# Fitting a nanobody to a ribonuclease P protein

A site that mixes greasy side chains, exposed backbone and charge poses a chemical problem: a binder must cover the nonpolar surface while giving partners to the polar groups it takes away from water. Here the target was the ribonuclease P protein component from Syntrophomonadaceae, and the binder was a nanobody. All structures and outcomes came from computation, not from measurement.

Target sequence: MLNRMFRISKSKDYQHTYRNGLKIPGKYLIAYISANGMGKNRFGVVASKKVGNAVKRNKAKRRLRAIARESQGKLSQGHDIVMIARQSMVGADYNRIEKDFYTVMKKARLC

Starting nanobody: DVQLQASGGGSVQAGGSLRLSCVASQNLSRTTFLGWYRQVPGSQRERVALIHVDIANYAGSVEGRFTISRDNAKNSIYLQMNNLKPEDSAVYYCRAYGRRDYWGQGTQVTVSS

Predicted starting complex, target first:
Amino acid sequence: MLNRMFRISKSKDYQHTYRNGLKIPGKYLIAYISANGMGKNRFGVVASKKVGNAVKRNKAKRRLRAIARESQGKLSQGHDIVMIARQSMVGADYNRIEKDFYTVMKKARLC
Amino acid sequence: DVQLQASGGGSVQAGGSLRLSCVASQNLSRTTFLGWYRQVPGSQRERVALIHVDIANYAGSVEGRFTISRDNAKNSIYLQMNNLKPEDSAVYYCRAYGRRDYWGQGTQVTVSS
């Protein structure tokens, strides 16, 4: 379910979120959060070359997607949430990244 | 429908202060994103400040000088603008964004050197 239905897929929607959203930096990720006019949350994940090679970037994205999937039902609905992996995420424990995600979501008042 | 009425613009010398106000015709949801945008002729509107519940973000060019706030009892959004610079001259628009997107009529701010 986090796949296509709950994923931000269009470049314009990423741009709207950056332009109009709340920026909340965490230790391992940065979140941009905007209202989307829908009844559900959608997630985008980004890993730049600062994270590392393609293997490291894909691992970072998979971990952020897994965290987002597990967050369903735990957050206020109606938001587009773009998560940018930070370099500090490389080699970090999954549970610490997950805790950081919920710290960021709480700062954004989504939980 | 919600209507937003912006006011408080005017002319001021560089270094001065202004306070913009934006009154909503109805109660705004706690979760509605509220913001101030500005536009110079020939350019697109740019976000100046945003508040969600009690968390605010600012454009880098105004951080430390501008403060957004809300008064839910008065259905109002404010922008306190301190240490104004000529490049802050623009038409300022308030916005309420959630399931629907509402814009106020602009209020002109002119900062002379």

Numbering runs sequentially along each chain, without an antibody scheme. The binder's Phe33 lay in the CDR1 loop, positions 50 to 57 in CDR2, and positions 95 to 101 in CDR3. Framework residues Tyr37 and Arg47 hydrogen-bonded to target Asn20 and the backbone of target Gly21, respectively. Each mutant was built from, and compared with, the best design so far.

## Phe33Met and Arg95Gln

Phe33 lay against target Ile33, Ser34, Ala35 and His79, and Arg95 hydrogen-bonded to target Asn20. The mutant was predicted to be a much weaker binder. Met33 reached only Ile33 and Ser34, Gln95 found no lasting partner, and binder Tyr97 stopped packing against Ala35. Losing either the broad ring or arginine's reach could have been responsible.

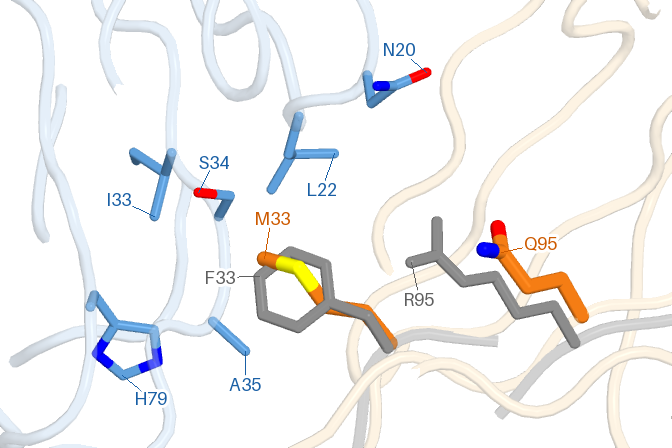
Phe33Met and Arg95Gln near target Asn20, Ile33, Ala35 and His79, with old side chains gray, new ones orange and target residues blue. Throughout, dashed lines are the polar contacts of just the one model drawn; the text counts only contacts that most of the models share.

## Leu50His and Arg99Ser

Leu50 covered target Gly21 and Leu22, while Arg99 grazed target Gly37 and Met38. The pair greatly impaired predicted binding. The nanobody docked differently, with His50 against target His79 and Ser99 brushing Leu22. A polar ring may have been a poor replacement for leucine on that nonpolar patch.

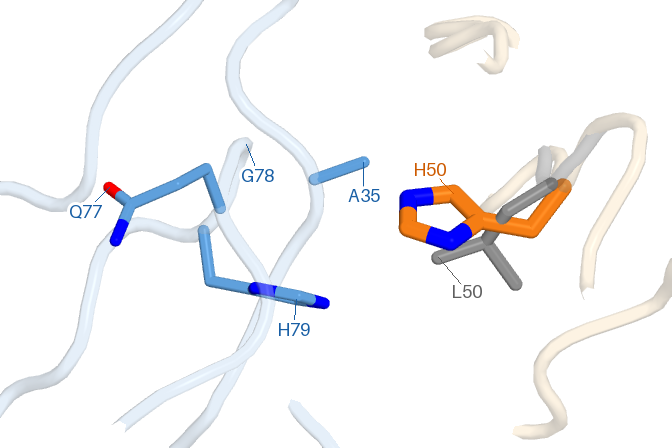
Leu50His near target Ala35 and His79, with the old binder laid onto the new pose.

## Phe33Tyr and Asn57Gln

Phe33 rested on target residues 33 to 35 and His79; Asn57 touched target Leu22 and hydrogen-bonded to the Lys23 backbone. These substitutions favored binding in the model, and both were carried forward.

Tyr33 kept the ring's contacts, added Leu22 and hydrogen-bonded to His79. Gln57 preserved asparagine's interactions, and binder Gly98 gained a backbone-to-backbone hydrogen bond with target Gly37. Adding a polar partner without sacrificing packing plausibly helped, although neither substitution was tested alone.

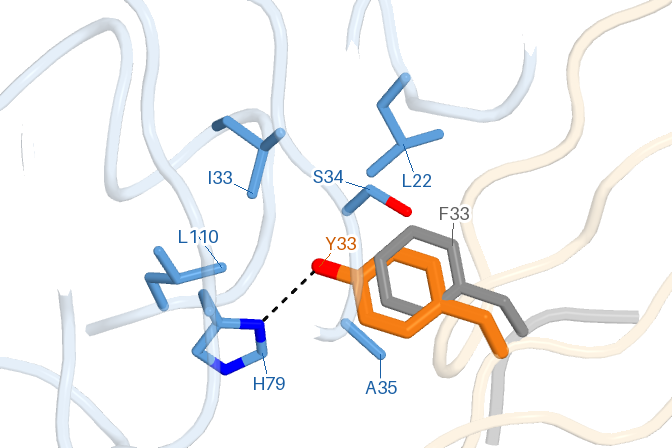
Phe33Tyr among target Leu22, Ile33, Ser34, Ala35 and His79.

## Val53Ala and Gln57Asp

Val53 leaned on target Arg109, and Gln57 met target Leu22 and the Lys23 backbone. In silico, the substitutions lowered expected affinity sharply. No reliable binding geometry emerged. Aspartate is shorter than glutamine and its side chain cannot donate a hydrogen bond, so it may have failed the backbone partner.

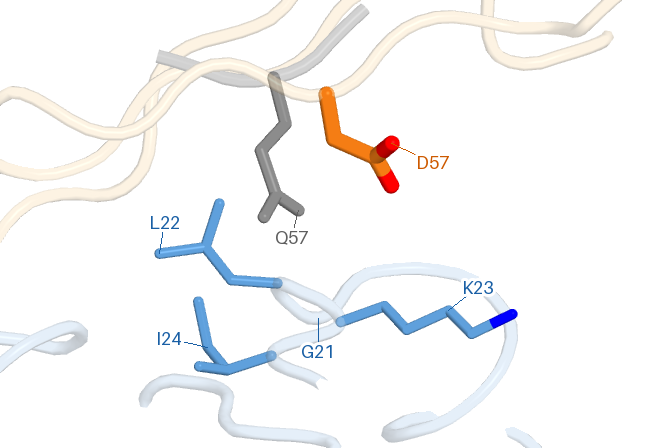
Gln57Asp beside target Leu22 and Lys23.

## Tyr33Asn and Gly98Thr

Tyr33 spanned target Leu22, residues 33 to 35 and His79, while Gly98 bonded to the target's Gly37 backbone. This mutant was modelled as a far weaker binder. Asn33 hydrogen-bonded to Ser34 and the Ala35 backbone but abandoned Leu22, Ile33 and His79, and Thr98 lost glycine's bond. The new polar contacts apparently could not repay these losses.

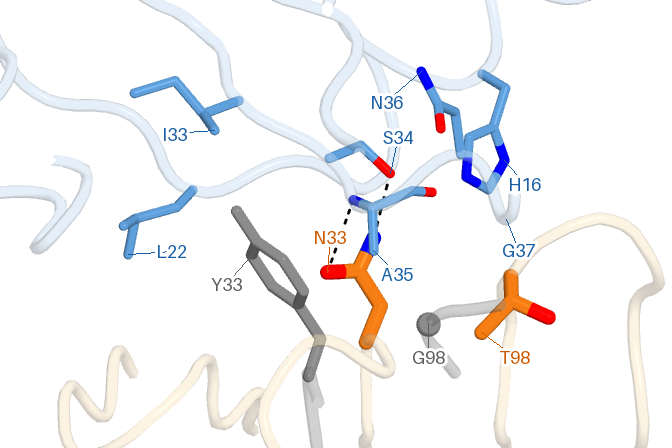
Tyr33Asn and Gly98Thr near target Leu22, Ser34, Ala35 and Gly37.

## His52Ile and Tyr97Val

His52 sat against target Leu22, and Tyr97 against target Ala35. Exchanging both rings for branched aliphatic groups severely impaired predicted binding. The complex could not be placed with confidence, so no contacts explained the result.

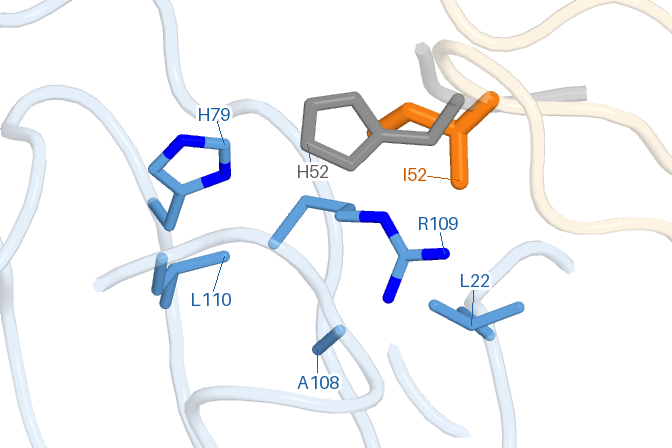
His52Ile near target Leu22, His79 and Ala108.

## Leu50Gly and Gly98Ser

Leu50 contacted target Gly21 and Leu22, and Gly98 made its backbone bond to target Gly37. The substitutions strongly disfavored computed binding and left the docking uncertain. Deleting leucine's side chain probably opened a gap, and serine may also have restricted the CDR3 backbone.

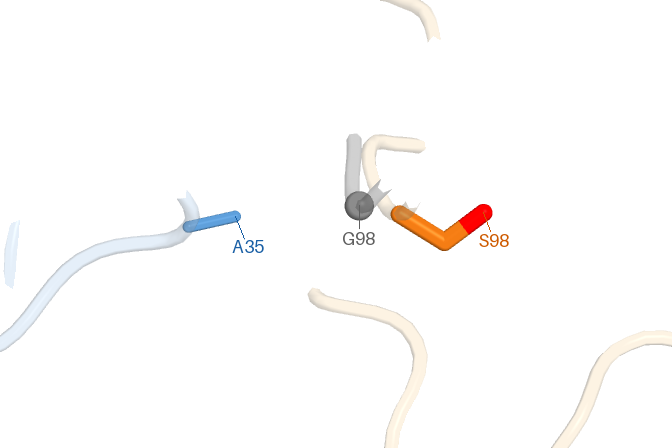
Gly98Ser near target Ala35, with the mutant laid onto the earlier design's pose.

## Tyr33Phe and Val53Ala

Tyr33 combined broad packing with a hydrogen bond to target His79; Val53 touched target Arg109. Predicted affinity fell steeply. Phe33 retained the packing partners but lost the hydrogen bond, and Ala53 still reached Arg109. The missing hydroxyl was a plausible cause, but so was alanine's smaller surface.

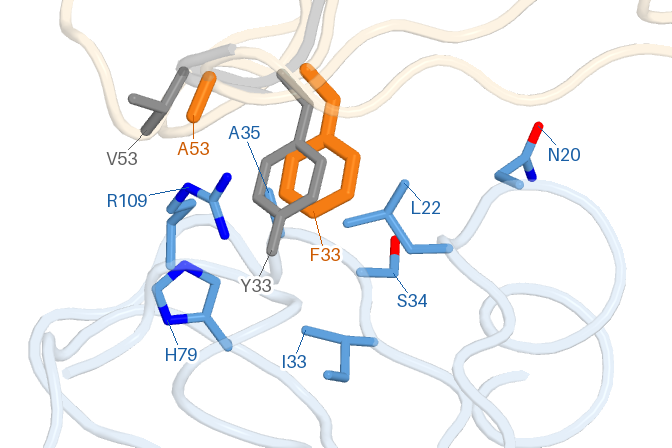
Tyr33Phe and Val53Ala with target Leu22, His79 and Arg109.

## His52Tyr and Tyr97Ile

His52 contacted target Leu22, and Tyr97 contacted target Ala35. The mutant was predicted to be the stronger binder and, with both substitutions, became the best design so far.

Tyr52 bridged Leu22 and target His79, while Ile97 settled against His16 on a target helix. Binder Ile55 gained packing with target Leu22 and Ala108, although Gly98 lost its backbone bond. Wider coverage around Leu22 may have outweighed that loss, but the two substitutions could not be credited separately.

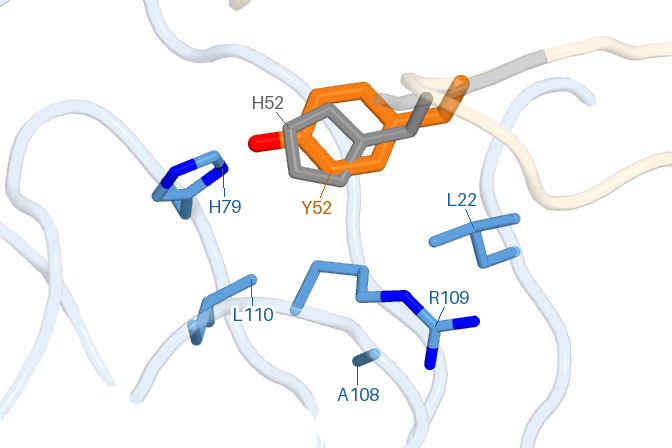
His52Tyr near target Leu22, His79 and Ala108.

## Tyr33Trp and Arg99Phe

Tyr33 occupied the surface between target Leu22, Ala35 and His79, whereas Arg99 only skimmed target Gly37. The pair greatly impaired modelled binding, and no dependable complex resulted. Either the added bulk or the lost charge could have mattered.

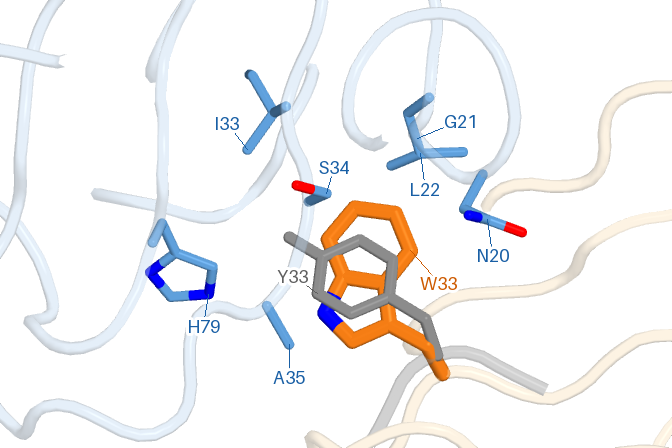
Tyr33Trp among target Leu22, Ile33, Ala35 and His79.

## Tyr33Phe and Gln57Asp

Tyr33 hydrogen-bonded to target His79, and Gln57 to the target's Lys23 backbone. These substitutions heavily disfavored predicted binding and gave no trustworthy orientation. Each removed a hydrogen-bond donor, possibly weakening two anchors at once.

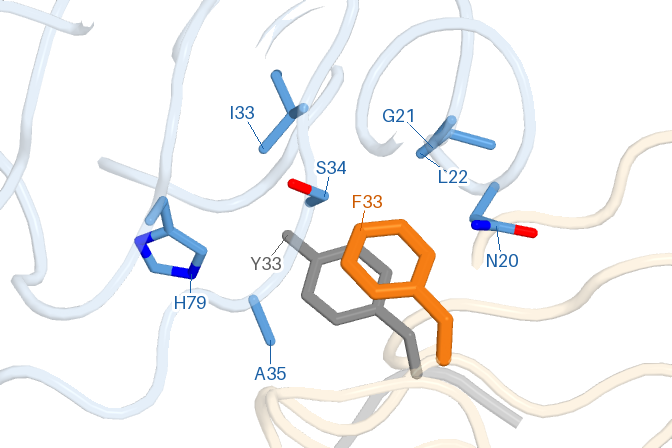
Tyr33Phe near target Leu22, Ile33 and His79.

## Gly98Ala and Asp101Glu

Gly98 now only brushed target Ala35 and Gly37, and Asp101 had no persistent partner. In silico, the substitutions lowered affinity, though less drastically than the earlier setbacks. Ala98 made the same glancing contacts, and Glu101 grazed target His16. The contacts offered no clear explanation.

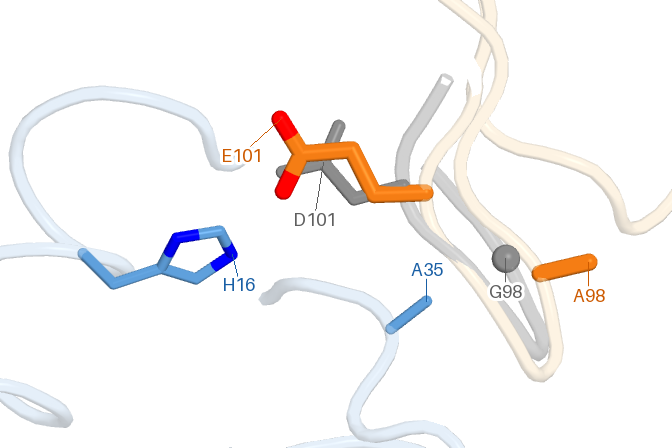
Gly98Ala and Asp101Glu near target His16 and Ala35.

## Tyr52Phe and Ile55Pro

Tyr52 lay on target Leu22 and His79, and Ile55 on target Leu22, Ala108 and Arg109. The mutant was computed to be a much weaker binder, with no well-defined placement. Proline restricts the backbone and may have distorted CDR2, though the lost hydroxyl could also have contributed.

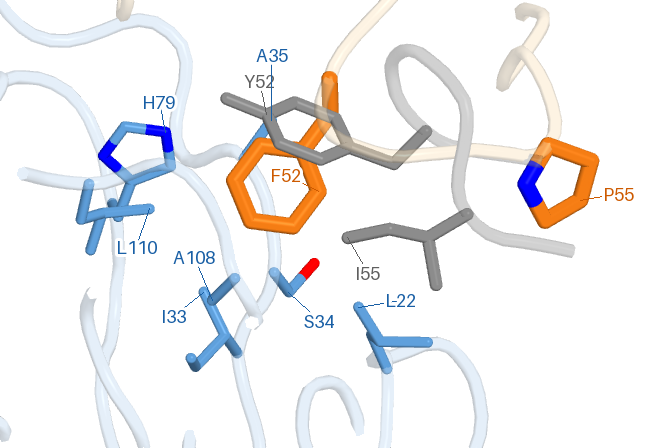
Tyr52Phe and Ile55Pro near target Leu22, His79 and Ala108.

## Asp54Glu and Asp101Gly

Asp54 formed a salt bridge with target Arg109, while Asp101 had no regular contact. The pair badly impaired predicted binding. Glu54 kept the bridge and packed against Arg109, but binder Val53 lost its contact there, and Gly101 remained unengaged. Binder Arg99 paired with target Asp13 yet also approached the like charge of target Arg42. Keeping the bridge was evidently not enough, perhaps because the loops shifted.

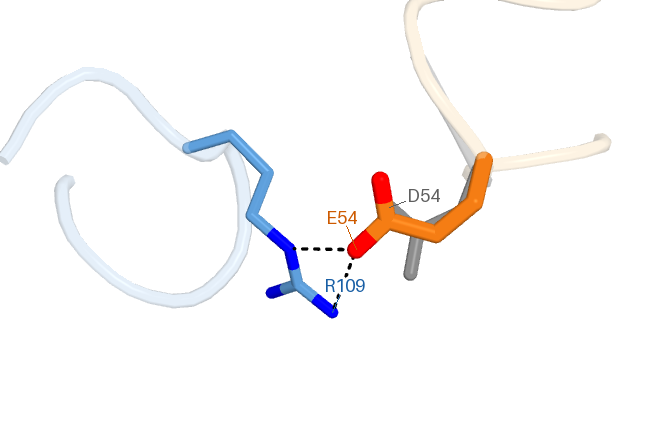
Asp54Glu beside target Arg109.

## Asp54Glu and Gln57Asp

Asp54 paired with target Arg109, and Gln57 engaged target Leu22 and the Lys23 backbone. The substitutions strongly disfavored modelled binding, and the docking was unresolved. All three mutants carrying Asp57 had this problem, whereas each accompanying substitution had allowed a defined complex in another pairing. That pointed to aspartate, without isolating it.

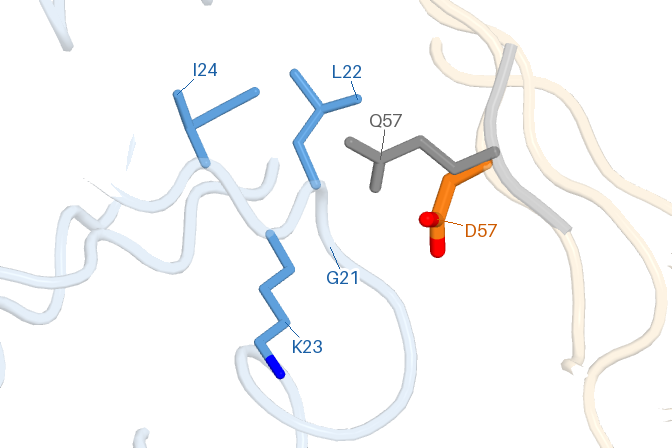
Gln57Asp near target Leu22 and Lys23, with the mutant laid onto the earlier design's pose.

## Tyr33Trp and Leu50Ser

Tyr33 packed and hydrogen-bonded at target His79, while Leu50 covered target Gly21 and Leu22. Expected affinity dropped greatly. Trp33 retained all of tyrosine's contacts, but Ser50 lost its hold. Binder Tyr37 and Arg47 lost their hydrogen bonds to target Asn20 and Gly21, and Gln57 switched from the Lys23 backbone to that of Gly21. Losing leucine's support, or accommodating tryptophan, may have displaced this polar network.

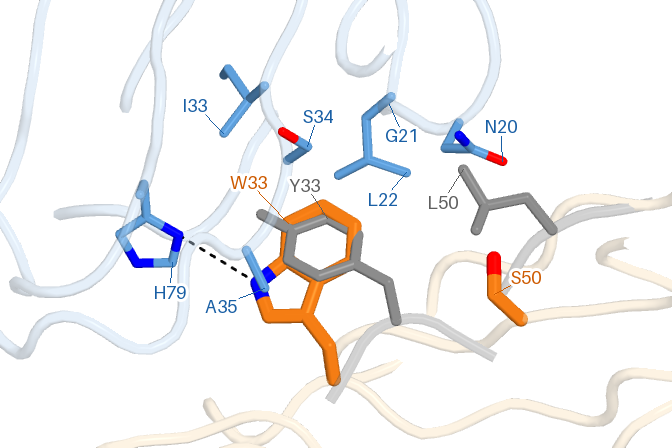
Tyr33Trp and Leu50Ser near target Asn20, Gly21, Leu22 and His79.

## Tyr33Ser and Ile97Tyr

Tyr33 reached from target Leu22 to Ala35 and His79, and Ile97 rested on target His16. This mutant was predicted to be a far weaker binder. Ser33 merely grazed Ser34 and Ala35, while Tyr97 kept the His16 contact. Binder Tyr52 picked up Ser34 and Ala35, but Leu50 lost target Gly21 and Val53 lost target Arg109. A hydroxyl without its ring probably left too much space unfilled.

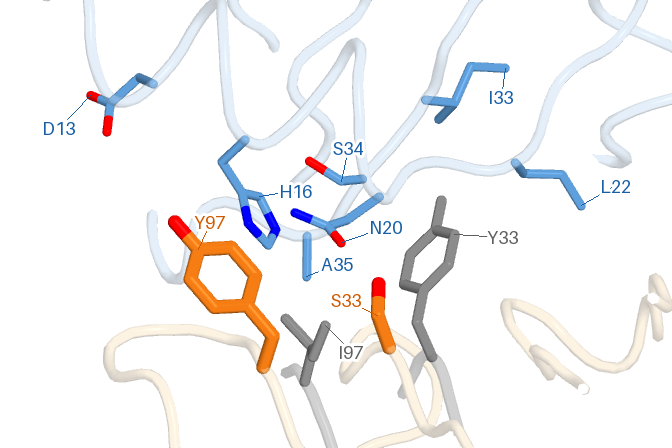
Tyr33Ser and Ile97Tyr near target His16, Leu22, Ser34 and Ala35.

## The resulting design

The best design overall carried Phe33Tyr, His52Tyr, Asn57Gln and Tyr97Ile. It was predicted to bind far better than the starting nanobody, and its interface was modelled with confidence.

Final nanobody: DVQLQASGGGSVQAGGSLRLSCVASQNLSRTTYLGWYRQVPGSQRERVALIYVDIAQYAGSVEGRFTISRDNAKNSIYLQMNNLKPEDSAVYYCRAIGRRDYWGQGTQVTVSS

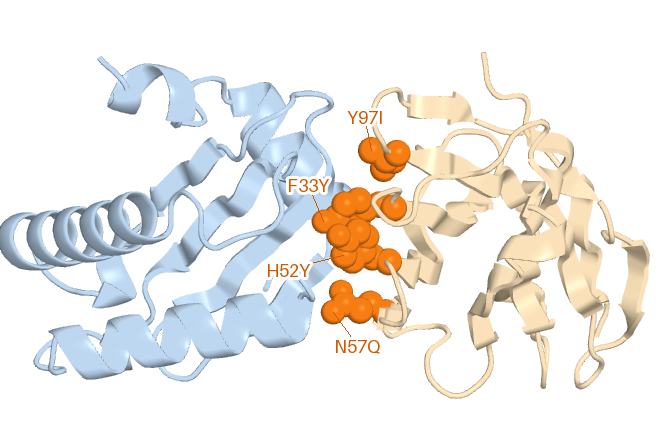
The whole final complex, with the target pale blue, the binder pale orange and side chains differing from the start as orange spheres.

## What this target asked of a binder

The predictions favored broad coverage of the target's strands around Leu22, Ile33 and His79. At binder position 33, tyrosine supplied both a ring and a hydrogen bond. Leu50, Tyr52 and Ile55 joined it around Leu22, and the aliphatic Ile97 met target His16.

Polar contacts completed the favored interface. The neutral amide of Gln57 bonded to the target's Lys23 backbone, binder Tyr37, Arg47 and Arg95 engaged target Asn20 and Gly21, and Asp54 paired with target Arg109 beside the nonpolar Val53.

The predictions argued against replacing the binder's Tyr33, small or polar residues at 50, proline at 55, aspartate at 57 and side chains at 98. Because every substitution came paired with another, these preferences remained inferences.